Stepwise replacements in a minibinder against a MobA-like NTP transferase domain

A lone glutamate was the only acidic residue at the binding site, among leucines, alanines, polar amides and exposed backbone. The target was a MobA-like NTP transferase domain-containing protein from an unclassified Methylophilus, and the binder had 92 residues. All structures and outcomes here were computed, and no affinity was measured.

Target sequence: MVGILLAAGFSRRFGEHDKLLHKLNNGLTVAEASAQALLQALPHSVAVVREENLALQSMLAALGYHVAPSKHQNAEMADNLKLGILSADSKFTQASGFVIALADMPFIQPHTITKIANLLATAAIVQPVFNGKAGHPVGFSPRFKNELLAIQGDQGAREILRAHQNEIVLLACDDEGILRDIDTLADLPGQA

Starting binder sequence: SKERYAKALVPIFENQLKNIKNEKDIQVVEASLIYASSRLIDVIGSPSAKKLIEVFKKLFEVFKKRAEKNPRLKKTFDKVVKKLEEEIKKNQ

Predicted complex (target, then binder):
């Protein structure tokens, strides 16, 4: 089972790098919190990071990630996901599945991720649900590798989810962090 | 608080300990050493840092062994040791 942390996003609302480096109430940055949660649940993990973001690359490597630098300034979500899948396949050959997480979601609990990974032993796709709303991360069994590599555009894996709705196992959880991303400064705890 | 931060850092140091023994990229080992020592210094005065210090001692031995084999890492290791000794004295 391989974790894929998508951390190459370009936040136009925060400016480059500020969102993921902003400190939460416990002193961890947004990126540290999201990265640690995934890595704690899935020790074999890859992070996709913009190649020019040397600070984030260094920090993720220090935490234990295999870092895959994204070389394209205008890379879409599909391009970064493809890089993550290819890097995971190269580094951790014959991956038993993929858990795809977003670096701007620092409140997801590691045990939620562990439950997603465990269900992938028998499920094709696993998606967590809190209060009737589906969230992140999403887990894919290894049979979706080629389909994940074929995604185009900026929607990421949503096309696969729409095409395979009858194969999605929904994990009911008490973790509202699966719905909470950091998109603006108003989303940060303790902002004045 | 430093208490919450020290607690949040424990699993990070535990994961570093698992990963660094076999890490072949010296730049990654160096980054891990700098990260762990800097974070320890950030919380070293807290009574709640006891668990973090226990994990760091294990990490420190791994970094020490790796530094004995690599001159670049040895330079960084010696700087980190000096900085840690200074910060420990300030908080004792």
């Amino acid at each position: 089972m391989v974790g894929i942390l998508l951390a190459a996003g370009f936040s136009r609302r925060f400016g480059e790098h500020d969102k993921l480096l902003h400190k939460l109430n416990n002193g961890l940055t947004v990126a540290e919190a999201s990265a640690q949660a995934l890595l704690q649940a899935l020790p074999h993990s890859v992070a996709v990071v913009r190649e020019e973001n040397l600070a984030l690359q260094s920090m993720l490597a220090a935490l234990g990630y295999h870092v895959a630098p994204s070389k394209h300034q205008n890379a879409e979500m599909a391009d970064n996901l493809k890089l993550g899948i290819l890097s995971a396949d190269s580094k951790f050959t014959q991956a038993s599945g993929f858990v795809i997480a977003l670096a701007d979601m620092p409140f997801i609990q590691p045990h939620t991720i562990t439950k997603i990974a465990n269900l992938l032993a028998t499920a094709a796709i696993v998606q967590p649900v809190f209060n009737g709303k589906a969230g992140h991360p999403v887990g894919f069994s290894p049979r979706f590798k080629n389909e994940l590599l074929a995604i185009q555009g900026d929607q990421g894996a949503r096309e696969i989810l729409r095409a395979h709705q009858n194969e999605i196992v929904l994990l009911a959880c008490d973790d509202e962090g699966i719905l909470r991303d950091i998109d603006t400064l108003a989303d940060l705890p303790g902002q004045a | 608080s430093k208490e919450r931060y020290a607690k949040a850092l424990v699993p990070i140091f535990e994961n570093q300990l698992k990963n660094i023994k076999n890490e072949k990229d010296i730049q990654v080992v160096e980054a891990s050493l700098i990260y762990a020592s800097s974070r320890l210094i950030d919380v070293i005065g807290s009574p709640s840092a006891k668990k973090l210090i226990e994990v760091f001692k294990k990490l420190f031995e791994v970094f020490k062994k790796r530094a004995e084999k690599n001159p670049r890492l040895k330079k960084t290791f010696d700087k980190v040791v000096k900085k840690l000794e200074e910060e420990i004295k300030k908080n004792q």

That glutamate, Glu32, lay on a target helix with Gln36 and Gln40. Nearby were a loop from Asn25 to Leu28 and another helix ending in Ala61, Ala62 and Leu63, followed by Gly64 and Tyr65. The binder's first helix ran from the loop past Gln36 to Ala62, and its second faced Ala61, Ala62 and Glu32. Each step altered the running best, initially the starting binder.

Step 1. The first replacement was glutamine 16 to tryptophan, in the binder's first helix, where the glutamine hydrogen-bonded to the backbone of target Ala62. For this variant, the predicted affinity declined sharply. Tryptophan kept the bond and lay against target Ala62 and Leu63, but binder Tyr35 lost touch with Leu63. The rigid ring may have crowded its neighbour, and it was not retained.

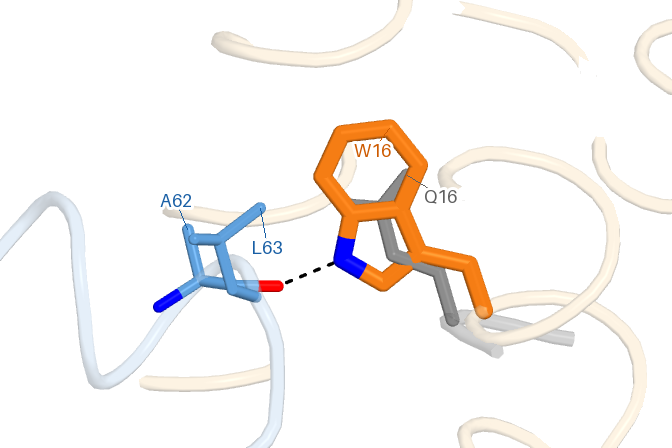
Glutamine 16 to tryptophan beside target Ala62 and Leu63, with the old side chain in gray, the new one in orange and target residues in blue. In every panel, a dashed line is a polar contact in that particular model; the text goes by what most predictions agree on, which may be fewer bonds.

Step 2. Leucine 9, a first-helix residue that only grazed target Leu28, was changed to phenylalanine. The variant was predicted to engage the target far less strongly than the running best did. It could not be placed reliably on the target, so no contacts explained the loss, although a ring may have been too bulky here. Leucine stayed.

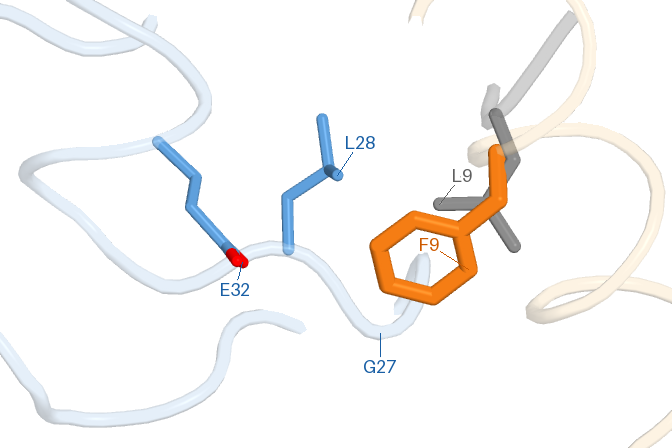
Leucine 9 to phenylalanine near target Gly27, Leu28 and Glu32.

Step 3. Asparagine 15 to proline was combined with tyrosine 35 to valine. The asparagine, in the first helix, brushed target Gln36, Leu39, Gln40 and Leu63. The tyrosine, in the second, hydrogen-bonded to target Glu32 and rested against it, Ala62 and Leu63. With this pair, the modelled binder gripped the target much worse. No dependable binding arrangement emerged. Proline disrupts helices, and valine lacks tyrosine's reach and hydroxyl, so either could have been responsible. Both were dropped.

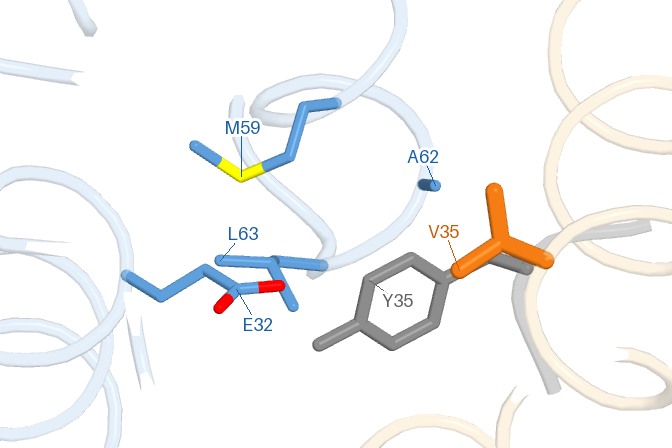
Tyrosine 35 to valine, overlaid on the earlier pose, with target Glu32, Met59, Ala62 and Leu63.

Step 4. Proline 11, whose backbone in the first helix accepted a hydrogen bond from target Gln36, was changed to arginine. Adding this replacement was expected to make binding much weaker. The variant's position on the target was uncertain. Arginine offers the same backbone carbonyl, so that bond alone did not explain the result; proline's compactness or its effect on helix shape may have mattered. Proline was kept.

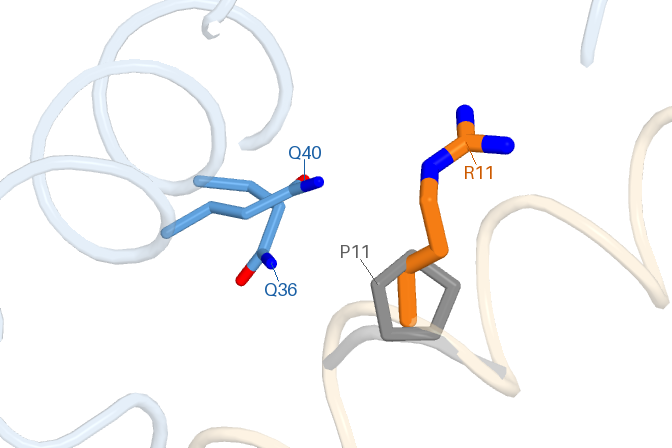
Proline 11 to arginine, overlaid on the earlier pose, with target Gln36 and Gln40.

Step 5. Tyrosine 5, which lay against target Asn26, Gly27 and Leu28 from early in the first helix, was changed to leucine. The computed interface was far better than that of the running best. Leu5 touched Gly27 and formed a backbone-to-backbone hydrogen bond with Asn26. Binder Arg39 gained a salt bridge to target Glu32 and a bond to the Gly27 backbone, and binder Asn15 bonded to the target Leu63 backbone. Binder Pro11 lost its bond to target Gln36, and binder Ile12 its contact with target Leu28. Removing the ring probably let both helices settle against the loop. This variant became the running best.

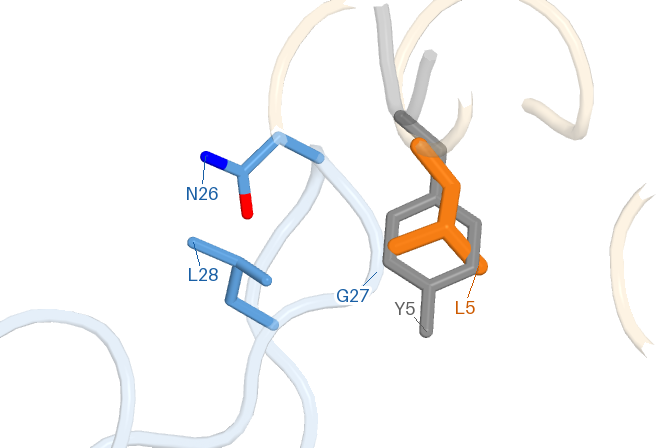
Tyrosine 5 to leucine beside target Asn26, Gly27 and Leu28.

Step 6. Alanine 8, seated against target Leu28 from the first helix, was changed to phenylalanine. The predicted affinity of this variant fell steeply. The ring reached target Leu28, Glu32, Gln36 and Leu63, but the binder shifted. Despite some new contacts elsewhere, binder Leu5 lost its bond to target Asn26 and binder Ile12 left target Gln36. A small side chain apparently allowed a close fit that the ring prevented, and alanine remained.

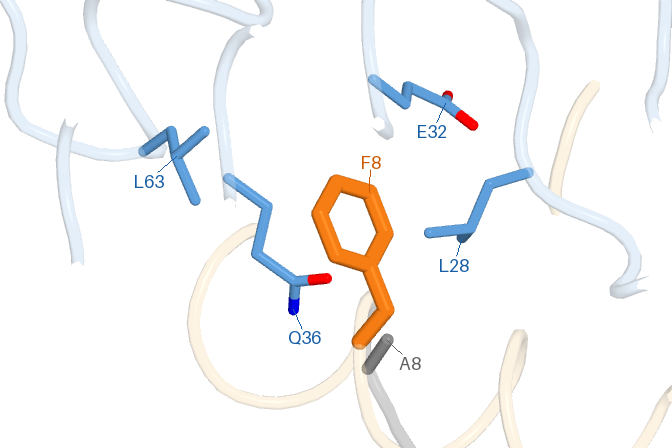
Alanine 8 to phenylalanine, with the old binder overlaid on the new pose, near target Leu28, Glu32, Gln36 and Leu63.

Step 7. Valine 28 to lysine and serine 38 to asparagine were made together in the second helix. The valine touched target Ala61, while the serine had no lasting target contact. In the model, the variant engaged the target about as strongly as the running best did. Lys28 lay against target Ala61 and Gly64 and bonded to the backbones of Gly64 and Tyr65, while Asn38 stayed clear. Binder Ala31 and Ser32 also gained contacts with target Ala62. Why these additions brought no benefit was unclear, and the pair was not adopted.

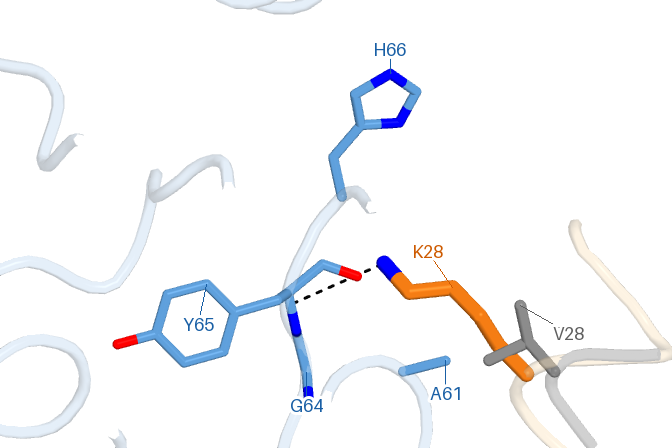
Valine 28 to lysine near target Ala61, Gly64, Tyr65 and His66.

Step 8. Leucine 5 to glutamine was paired with alanine 31 to phenylalanine. The leucine touched target Gly27 and bonded through its backbone to Asn26; the alanine, in the second helix, touched target Ser58. With these replacements, the predicted grip was much worse. Gln5 bonded to target Lys23 in place of Asn26, and Phe31 met target Ser58 and Ala61. New polar contacts formed around the loop, but binder Gln16 lost its bond to target Ala62 and binder Val28 left target Ala61. Either replacement might have displaced the binder, and neither was kept.

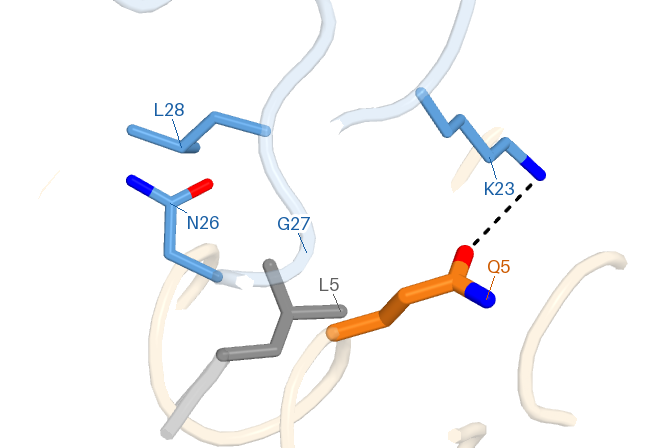
Leucine 5 to glutamine near target Lys23, Asn26, Gly27 and Leu28.

Step 9. Glutamine 27 to asparagine accompanied valine 28 to lysine in the second helix. The glutamine made no persistent target contact, and the valine touched target Ala61. Adding the pair was expected to leave binding about the same. Lys28 traded the Ala61 contact for a bond to the target Tyr65 backbone, and Asn27 remained off the interface. Binder Ala31 reached target Ala62, while binder Ile12 left target Leu63. Gains and losses may have cancelled, and the running best stood.

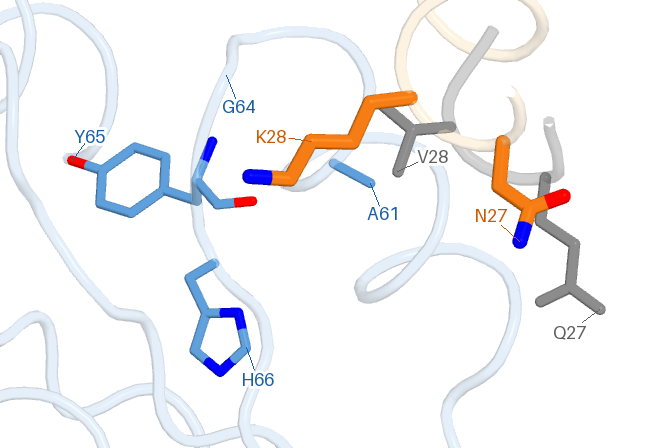
Valine 28 to lysine and glutamine 27 to asparagine, with target Ala61, Gly64, Tyr65 and His66.

Step 10. Arginine 4 to lysine was combined with tyrosine 35 to phenylalanine. The arginine, in the first helix, touched target Asn26. The tyrosine bonded to target Glu32 and covered Met59, Ala62 and Leu63. The modelled interface was worse than that of the running best. Lys4 still touched Asn26 and Phe35 covered the same patch, but the bond to Glu32 vanished, as did the contact of binder Ile12 with Leu63. The missing hydroxyl was a plausible cause, though this step did not isolate it. The pair was discarded.

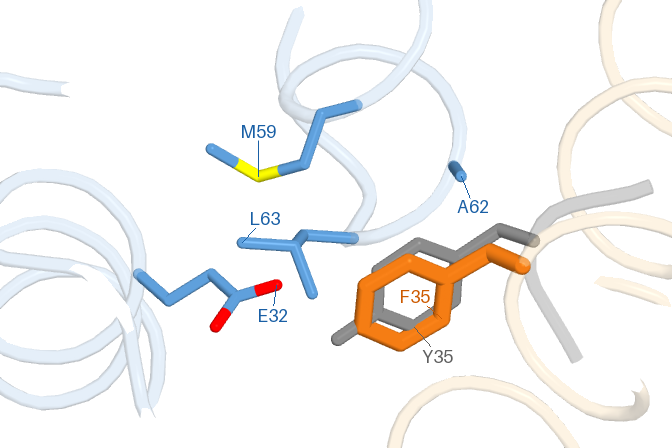
Tyrosine 35 to phenylalanine among target Glu32, Met59, Ala62 and Leu63.

Step 11. Glutamine 16 to arginine was made with serine 32 to methionine. The glutamine bonded to the backbone of target Ala62, and the serine, in the second helix, only skimmed target Ala61 and Ala62. For this variant, the predicted affinity improved. Arg16 preserved the bond and extended along target Leu63 and Gly64. Binder Met32 and Ala31 settled on Ala62, although binder Asn15 lost its bond to Leu63. The exposed carbonyls at a helix's C-terminal end suit a flexible cation, and methionine adds nonpolar contact, so either might have helped. Both were carried forward.

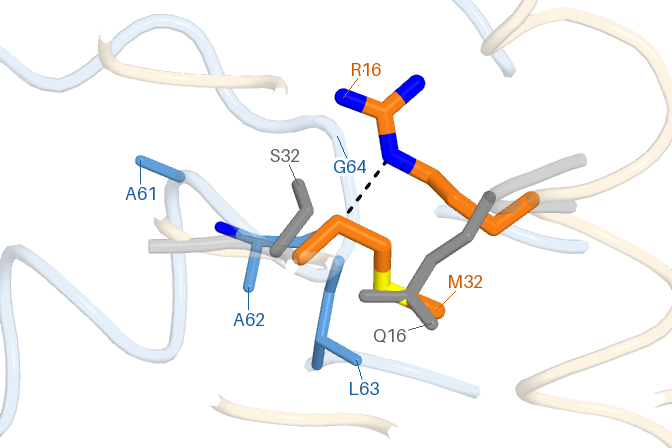
Glutamine 16 to arginine and serine 32 to methionine around target Ala61, Ala62, Leu63 and Gly64.

Step 12. Arginine 16 to glutamate was paired with alanine 31 to lysine. The arginine bonded to the target Ala62 backbone and lay along Leu63 and Gly64, and the alanine touched Ala62. The variant was predicted to engage the target far less strongly than the running best did. Glu16 merely touched Ala62, Lys31 met target Ser58, and binder Val28 left target Ala61, although binder Asn15 regained its bond to Leu63. A carboxylate cannot donate a hydrogen bond to a carbonyl, but lysine's size could also have contributed. Neither was retained.

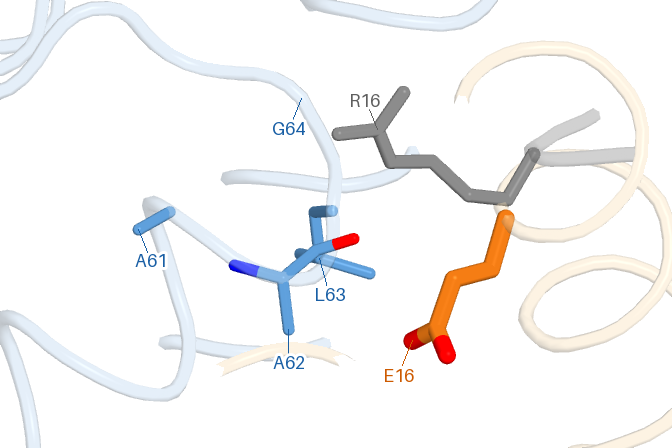
Arginine 16 to glutamate near target Ala61, Ala62, Leu63 and Gly64.

Step 13. Arginine 39, in the second helix, was changed to asparagine. It had formed a salt bridge with target Glu32 and a hydrogen bond to the target Gly27 backbone. With this replacement, the computed grip was much worse. The binder had no reliable placement. Short, neutral asparagine presumably could not span the two partners or balance the glutamate's charge, and arginine stayed.

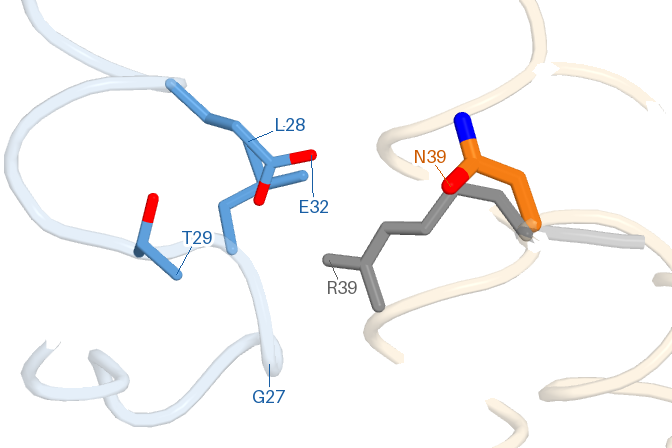
Arginine 39 to asparagine, overlaid on the earlier pose, with target Gly27, Leu28, Thr29 and Glu32.

Step 14. Valine 28 to lysine was made alone, again replacing a side chain that touched target Ala61. Adding it was expected to make binding tighter. Lys28 kept that contact and bonded to the target Tyr65 backbone, while binder Leu9 and Asn15 met target Leu28 and Gln40, respectively. Lysine's long stem and terminal amine seemed to suit this edge. The neutral results in steps 7 and 9 could have reflected the accompanying replacements or the absence of binder Arg16 and Met32. Lys28 joined the running best.

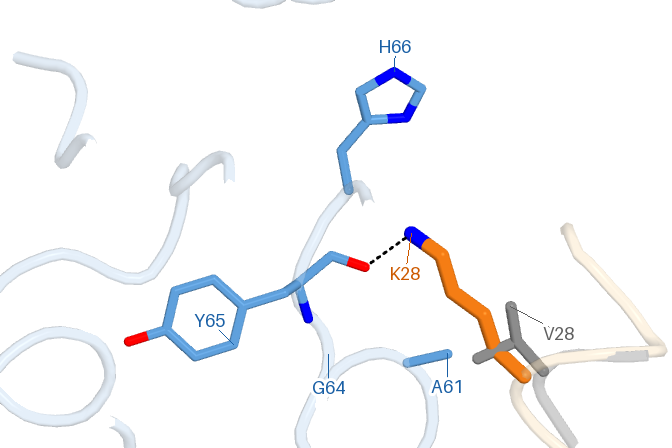
Valine 28 to lysine beside target Ala61, Gly64, Tyr65 and His66.

Step 15. Tyrosine 35, bonded to target Glu32 and nestled against it, Met59, Ala62 and Leu63, was changed to isoleucine. The predicted interface was far worse than that of the running best. No convincing complex formed. Together with steps 3 and 10, this suggested that a nonpolar side chain was not enough, and that both ring and hydroxyl mattered. Tyrosine was kept.

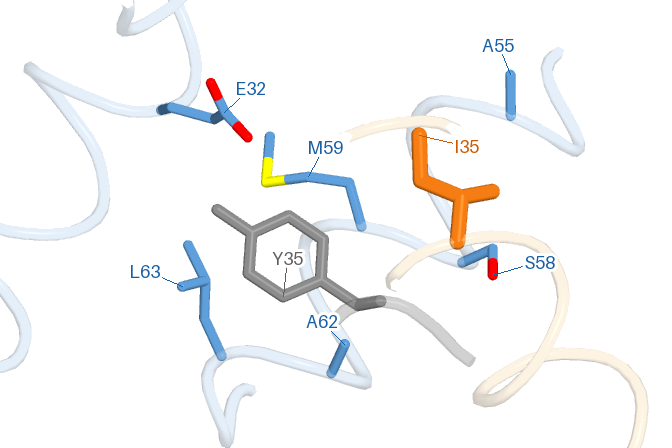
Tyrosine 35 to isoleucine near target Glu32, Met59, Ala62 and Leu63.

Step 16. Arginine 4, which touched target Asn26, was changed to lysine alone. For this variant, the predicted affinity held steady. Lysine made the same contact, so either long cation appeared to serve. This pointed to Phe35 as the cause of the decline in step 10, although the background had since changed. Arginine remained.

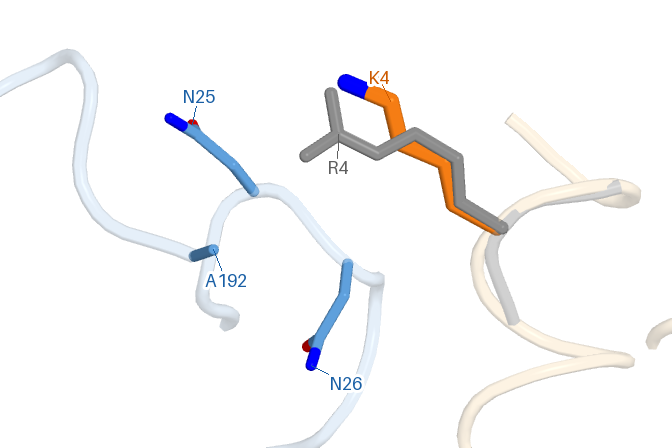
Arginine 4 to lysine near target Asn25 and Asn26.

The best design was that of step 14, carrying tyrosine 5 to leucine, glutamine 16 to arginine, valine 28 to lysine and serine 32 to methionine. It was predicted to bind far better than the starting binder, with a confidently modelled interface.

Final binder sequence: SKERLAKALVPIFENRLKNIKNEKDIQKVEAMLIYASSRLIDVIGSPSAKKLIEVFKKLFEVFKKRAEKNPRLKKTFDKVVKKLEEEIKKNQ

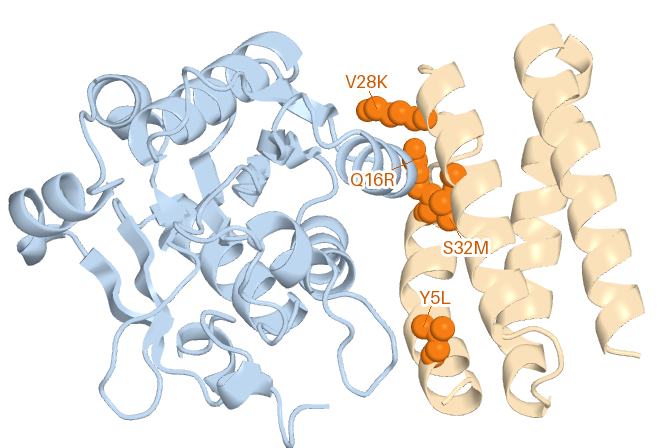
The whole final complex, with the target in pale blue, the binder in pale orange and side chains that differ from the start as orange spheres.

Overall, the predictions favored a binder that met target Glu32 with both Tyr35, whose ring also covered the patch around target Leu63, and Arg39, which also reached the target Gly27 backbone. Along the binder's first helix, they favored leucine at 5 and 9, a small alanine at 8 and proline at 11, while position 4 accepted arginine or lysine. Around target Ala61 to Tyr65, they favored long, flexible, positively charged hydrogen-bond donors at binder positions 16 and 28, with Met32 on Ala62, although Arg16 and Met32 were only tested together. They disfavored aromatic rings at binder positions 5, 8, 9 and 16, arginine at 11, and shorter side chains at 35 or 39. Glutamine at 5, proline at 15, glutamate at 16 and larger residues at 31 also fared poorly in the models, though only in paired replacements.